# A nanobody against the DUF3299 domain-containing protein of Burkholderiales, step by step

The target is a DUF3299 domain-containing protein from Burkholderiales, and the binder is a nanobody; each chain is numbered sequentially from its first residue.

Target sequence: MHSPLSPFAPLAARADVVAWSVLTDIKTQIQNRRIVPVYTPAVAALNQKTQRLQGFMVPLGPGEQQRHFLLASVPPTCAFCTPGGPESMVEVRTREPVKYSLNAVVVEGKFHVLQNDPYGLYYRITEAVGVK

Starting binder sequence: QVQLQESGGGLVQAGGSLRLSCAASGRTDSIKSMGWFRQAPGTEREFVAAILVIIDGTYYADSVKGRFTISIDKAKNTVYLQMNSLKPEDTAVYYCAASESYVLSLDGPYWGQGTQVTVSS

Co-folded model of the target and the binder:
């Protein structure tokens, strides 16, 4: 049992970021033996526009300065947090490196709602920069 | 290029538990998801549970939520399926699957040979 003041508390709400509840409140269906996302109008409206996202970095490569990583809705170190499937993450491709942090980060960039991604990703943010 | 070996299947009474294992070998560095499907006679292979390797994210078919738990030992490249509160309708051949996609679908994964799970009433 860990202290109730653990750094693994859920993300604080921010009016200037897309809520994870918007991204995760989607359905899937089977199409041609593949599981495909069925996006809501709220998610579709985010596509191809500048968005801010808040989440926890999951590196895809070595080093402290990260140009390509996943952003997850829950911290990877939280024993009581179970990340969901692909709807619970966003691939980040940065314009400028973002320093790795165990704390939540905010990134801003062009948001993509993906169709038929070869790696099964639902969401990507490109040309991303760290905010604050 | 990826070989999958399941183990742990067998016969169990309803309400019982089993733990399946699936060891992955070969070129596993590109694998992004692993999990389990099952197939009963006369049916299509159906999704059971998956784990996203890098984030440890898990997702389950509705029929097994709360009863089955998927986990991974990354050092051994081995995925486990803890099956509790087993029901006769869980009777099937269980197949391990591994994919280079974050989505574990019927098309595209590497497959194991399967392990029989039989739940008697």
């Amino acid at each position: 049992m860990h202290s109730p003041l653990s750094p693994f508390a859920p993300l604080a709400a921010r009016a200037d970021v897309v809520a994870w509840s918007v991204l995760t409140d989607i359905k899937t269906q089977i199409q041609n033996r593949r599981i495909v996302p069925v996006y809501t109008p709220a998610v579709a409206a985010l596509n191809q526009k500048t968005q801010r996202l808040q989440g926890f970095m999951v590196p895809l490569g070595p080093g402290e300065q990260q140009r390509h990583f996943l952003l997850a809705s829950v911290p990877p170190t939280c024993a009581f947090c179970t990340p969901g499937g692909p709807e619970s993450m966003v691939e980040v491709r940065t314009r400028e490196p973002v320093k790795y942090s165990l704390n939540a980060v905010v990134v801003e960039g062009k948001f993509h709602v993906l169709q038929n991604d070869p790696y099964g990703l639902y969401y990507r943010i490109t040309e991303a920069v760290g905010v604050k | 290029q990826v070989q999958l070996q399941e183990s742990g299947g067998g016969l169990v009474q309803a309400g019982g538990s089993l733990r399946l294992s699936c060891a992955a070998s070969g070129r596993t560095d590109s694998i992004k998801s692993m999990g389990w499907f099952r197939q009963a006679p006369g049916t299509e292979r159906e999704f059971v549970a998956a784990i996203l390797v890098i984030i440890d994210g898990t997702y389950y078919a509705d029929s097994v939520k709360g009863r089955f738990t998927i986990s991974i030992d990354k050092a051994k490249n081995t995925v486990y399926l803890q099956m509790n509160s087993l029901k006769p309708e869980d009777t099937a051949v269980y197949y391990c699957a591994a994919s280079e996609s974050y989505v574990l679908s019927l098309d595209g994964p590497y497959w194991g040979q399967g392990t029989q799970v039989t739940v008697s009433s």

The structures and binding effects described here were all computed by models; none was measured in an experiment.

1. The L52N/V103G variant was scored against the starting design, the first current lead, and its predicted binding was judged worse. In CDR2, L52 had packed on the target's G85 and M89; N52 kept only M89. In CDR3, V103 had packed on I35, P86, G120 and Y122, while G103 merely grazed Y119 and G120. Glycine has no side chain to fill that space, which probably contributed, but the two mutations were not separated. The lead stayed.

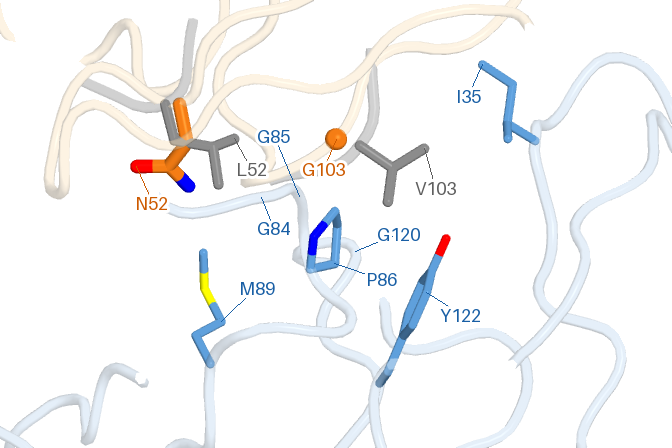
L52N/V103G close-up, with the old side chains in gray, the new ones in orange and target residues including I35, P86, M89 and Y122 in blue. Here and below, any dashes link polar atoms that lie close in one sampled model; the text goes by what most predictions agree on, which may be fewer bonds.

2. Variant Y102I/V103F, scored against the target, showed a large predicted loss in affinity. Both residues sit in CDR3. Y102 had packed on the target's L70, M89, Y119 and L121 and paired backbone to backbone with Y119; V103 had covered I35, P86, G120 and Y122. The model could not place the variant reliably, so no new contacts can be read. Losing the aromatic ring at 102 may have hurt, though F103 could equally be to blame. The lead was kept.

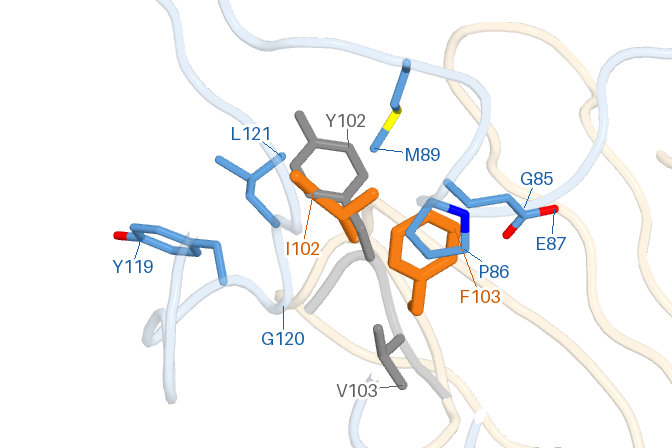
Y102I/V103F laid onto the earlier design's pose, near the target's M89, Y119, G120 and L121.

3. With S101V/V103F, the complex was predicted to form far less readily. S101, in CDR3, had packed on the target's Y119 and hydrogen-bonded through its side chain to that residue's backbone. V103 was the same hydrophobic contact as before. Again the variant had no dependable pose. Phenylalanine is much larger than valine and may have been too big for position 103, but S101V changed alongside it, so this remains a suspicion. The lead did not change.

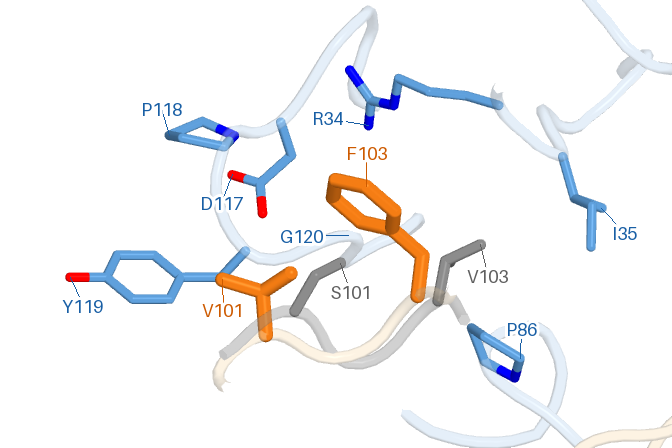
S101V/V103F close-up, with the target's I35, P86, Y119 and G120 among the residues drawn.

4. G57I/L106T came next, and it was predicted to hurt binding to the target badly. G57, in CDR2, had only grazed the target's P83 and G84. L106, in CDR3, had packed on R33 and paired with it backbone to backbone. The predicted placement of the variant was too uncertain to show what replaced these contacts. Isoleucine put bulk where glycine had none, a plausible source of trouble, but the smaller, more polar T106 was never tested apart from it. The lead stood.

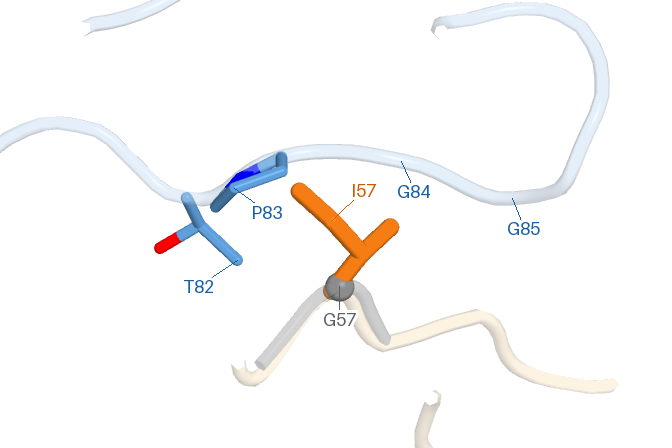
G57I laid onto the earlier design's pose, beside the target's T82, P83, G84 and G85.

5. In the event of K32R/Y102L, affinity for the target was predicted to decrease greatly. K32, in CDR1, had packed on the target's Y119, which Y102 also touched along with L70, M89 and L121. No trustworthy arrangement emerged for either new residue. Arginine keeps lysine's positive charge, whereas leucine lacks tyrosine's ring, so Y102L is the likelier culprit, though the pair does not prove it. The lead was retained.

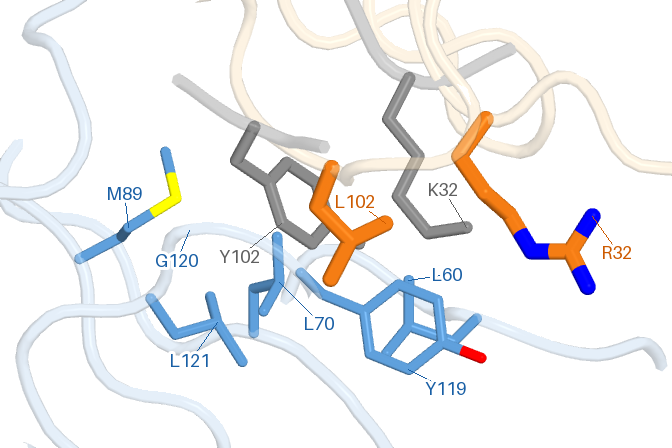
K32R/Y102L close-up, with the target's L70, M89, Y119 and L121 among the residues drawn.

6. Model output for D107E alone showed impaired binding to the target. D107, late in CDR3, had paired backbone to backbone with the target's R33; E107 formed a salt bridge with R33 instead. Elsewhere, V103 lost its packing on Y122. The charge was unchanged, so glutamate's extra length probably disturbed the fit in this background, though the contacts do not show exactly how. The lead remained in place.

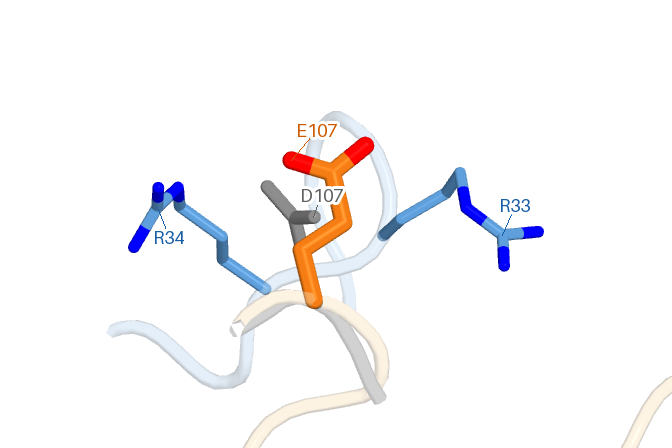
D107E close-up beside the target's R33 and R34.

7. The V103Q variant was scored against the current lead, and its predicted binding was judged better. Q103 kept the packing on the target's I35 and gained a hydrogen bond to Y122, while giving up the contacts with P86 and G120. I55 newly packed on M89, and D107 exchanged its backbone pairing with R33 for a salt bridge. Glutamine can hydrogen-bond through its side chain and valine cannot, which probably helped beside Y122. V103Q was carried forward as the new lead.

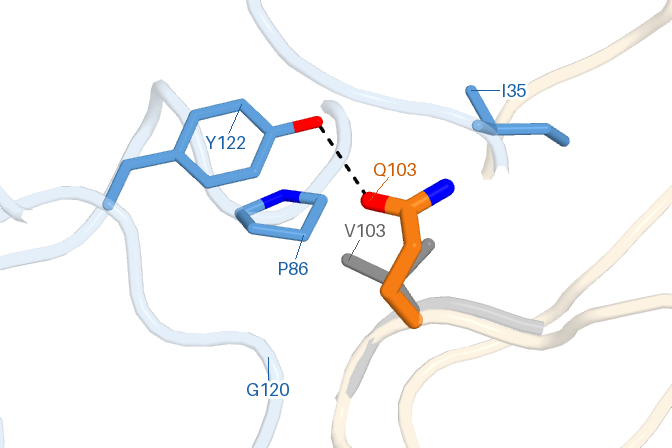
V103Q close-up, with the target's I35, P86, G120 and Y122.

8. Variant S101A/D107E, scored against the target, gave a predicted gain in affinity. S101 had hydrogen-bonded through its side chain to the backbone of the target's Y119 and G120; A101 lost those bonds but still packed on Y119. E107 recovered the backbone pairing with R33 and packed on both R33 and R34, and Q103 added contacts with P86 and G120. An acidic residue suits a site with two arginines, but the pair leaves the credit undivided. Both mutations joined the lead.

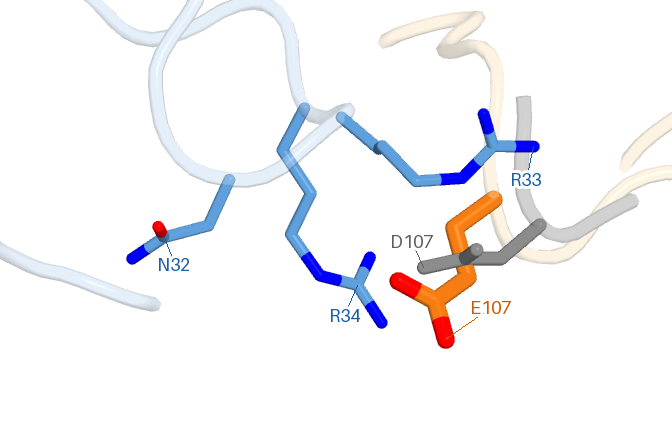
D107E close-up, with the target's N32, R33 and R34.

9. With I55N/L104I, the complex was predicted to form more readily. In CDR2, I55 had packed on the target's V58, P83 and M89, whereas N55 only brushed P83 and M89. In CDR3, residue 104 grazed I35 before and after. K32 regained Y119, but L52 lost P86, T58 lost its backbone pairing with G84, and Y102 lost M89. On balance, the contacts do not explain the gain, nor say which mutation supplied it. Both entered the lead.

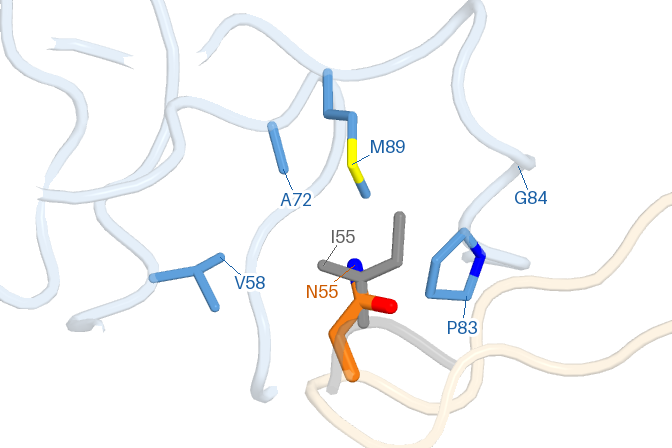
I55N close-up, with the target's V58, P83, G84 and M89 among the residues drawn.

10. Next was G57L/S105D, which was predicted to hurt binding to the target severely. L57 packed on the target's P83 and G84, where G57 had only grazed them. S105, in CDR3, had packed on R34 and hydrogen-bonded through its side chain to the backbone of I35; D105 held no steady contact. N55 and E107 gained contacts, but K32 lost Y119 and the framework residues F37 and F47 lost I35. Replacing small, neutral serine with a charged residue probably upset this spot, though G57L was not ruled out. The lead held.

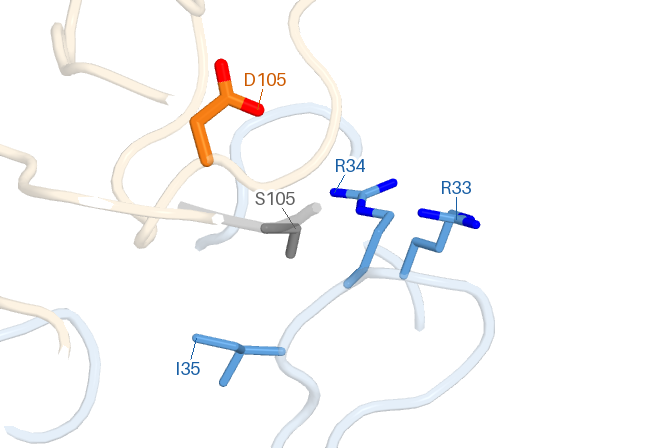
S105D close-up beside the target's R33, R34 and I35.

11. In the event of Y102H/E107P, affinity for the target was predicted to decrease greatly. Y102 had packed on the target's L70, Y119 and L121 and paired with the backbone of Y119. E107 had paired with the backbone of R33, packed on that residue and formed a salt bridge with R34. The variant's pose was too doubtful to interpret. Proline carries no charge and so could not keep the salt bridge, a likely part of the loss, but Y102H is also implicated. The lead was unchanged.

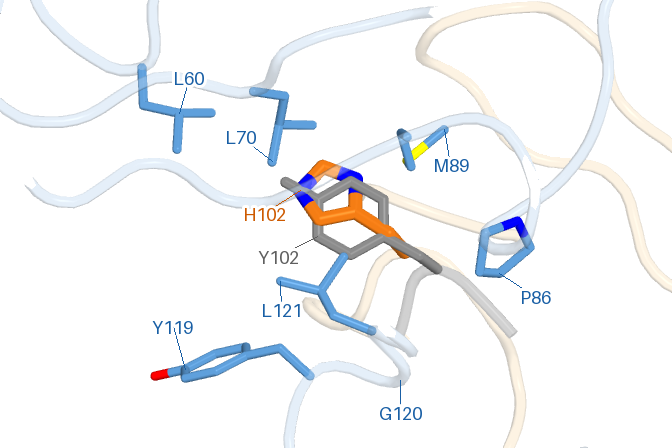
Y102H close-up, with the target's L70, M89, Y119 and L121 among the residues drawn.

12. Model output for Y59G/L106R showed severely impaired binding to the target. Y59, in CDR2, had packed on the target's G85 and P86; G59 made no steady contact. R106 gave up L106's backbone pairing with R33 and its packing there, and took up hydrogen bonds with R34, N116 and D117 and packing on N116 and G120. These new contacts evidently did not compensate in the prediction. The missing tyrosine side chain is one probable reason, but the two changes cannot be told apart. The lead was kept.

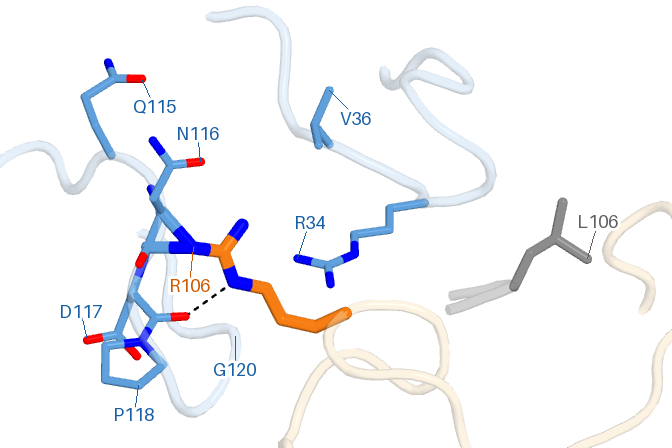
L106R close-up, with the old binder laid onto the new pose and the target's R34, N116, D117 and G120 among the residues drawn.

13. The L52I/D56Y variant was scored against the current lead, and its predicted binding was judged equivalent. I52 kept L52's packing on the target's G85 and M89 and added P86. Position 56, also in CDR2, only skimmed P83 with either residue. Leucine and isoleucine are similar in size and hydrophobicity, which fits the lack of change. With no advantage shown, the lead stayed as it was.

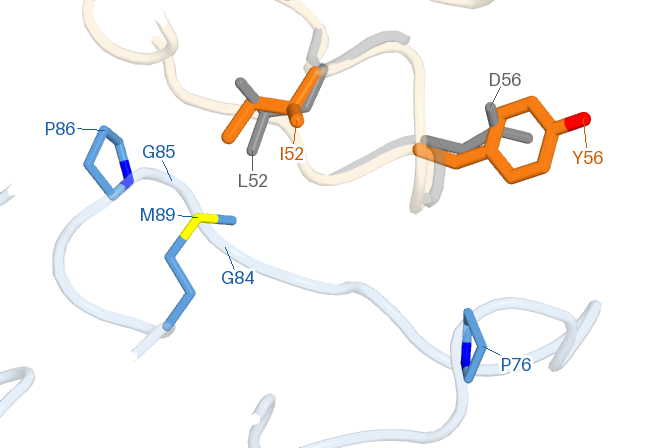
L52I/D56Y close-up, with the target's G84, G85, P86 and M89 among the residues drawn.

14. Variant Q103T, scored against the target, gave a predicted loss in affinity. Q103 had packed on the target's I35, G120 and Y122 and hydrogen-bonded to Y122. T103 kept I35 and G120 and bonded through its side chain to the backbone of G120, but lost Y122 altogether. Threonine is shorter than glutamine, so it probably could not reach as far. The lead was retained.

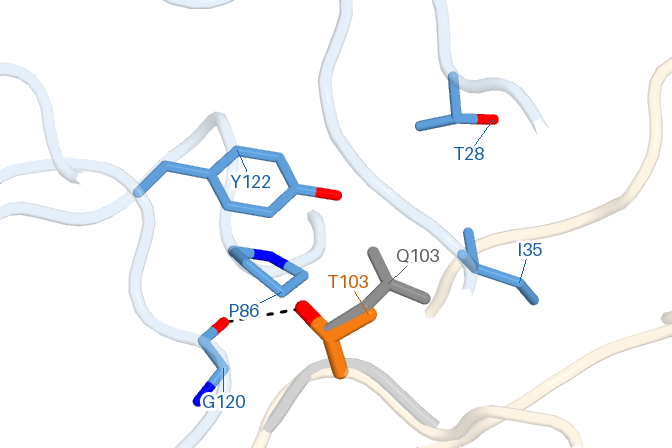
Q103T close-up, with the target's I35, P86, G120 and Y122 among the residues drawn.

15. With I104F, the complex was predicted to form far less readily. I104 had barely met the target's I35; F104 paired with it backbone to backbone. Meanwhile S105 lost its hydrogen bond to the backbone of I35, and E107 exchanged its backbone pairing with R33 for a salt bridge. Phenylalanine's bulk probably shifted this stretch of CDR3. The lead was not replaced.

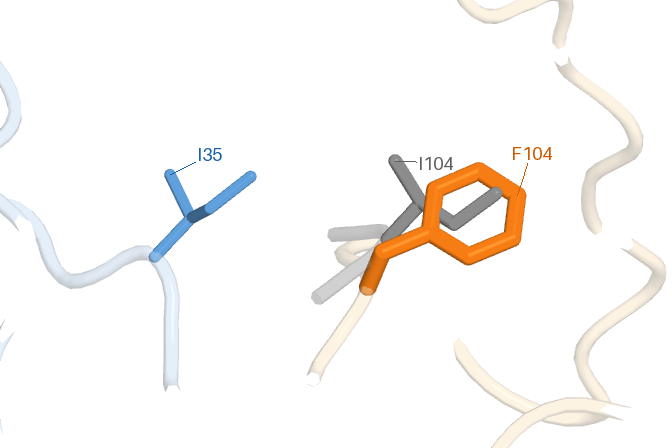
I104F close-up beside the target's I35.

The best design overall was therefore the lead formed at step 9, carrying I55N, S101A, V103Q, L104I and D107E. It was predicted to bind far better than the starting design.

Final binder sequence: QVQLQESGGGLVQAGGSLRLSCAASGRTDSIKSMGWFRQAPGTEREFVAAILVINDGTYYADSVKGRFTISIDKAKNTVYLQMNSLKPEDTAVYYCAASEAYQISLEGPYWGQGTQVTVSS

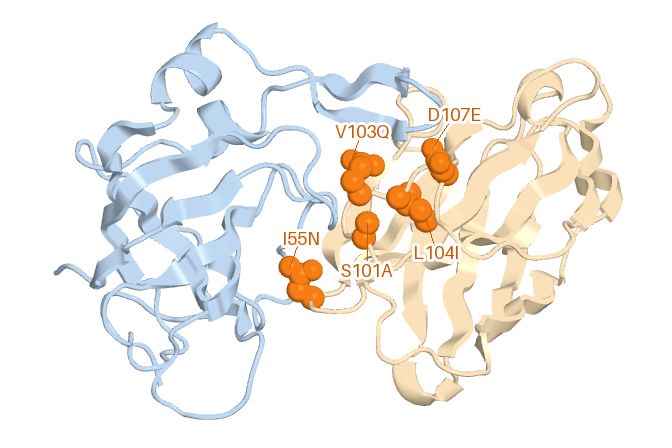
The whole final complex, with the target in pale blue, the binder in pale orange and the side chains that differ from the start as orange spheres.

For this target, the predictions favor a CDR3 that lies along R33 to I35 and Y119 to Y122, supported by CDR2 against G85, P86 and M89. Position 103 has the clearest evidence: it favors a side chain long enough to reach Y122 and able to hydrogen-bond, with glutamine ahead of both valine and threonine. Keep tyrosine at 102, since every replacement came with a large predicted loss, though always beside another mutation. At 107, an acidic residue suits the arginines R33 and R34, but glutamate's benefit depended on its surroundings. Position 104 is best kept to a modest aliphatic residue, not phenylalanine. Position 52 accepts leucine or isoleucine. Serine at 105, leucine at 106, tyrosine at 59 and glycine at 57 are prudent to keep, although their replacements were tested only in pairs. Alanine at 101 and asparagine at 55 belong to the best design, but their separate contributions remain unknown.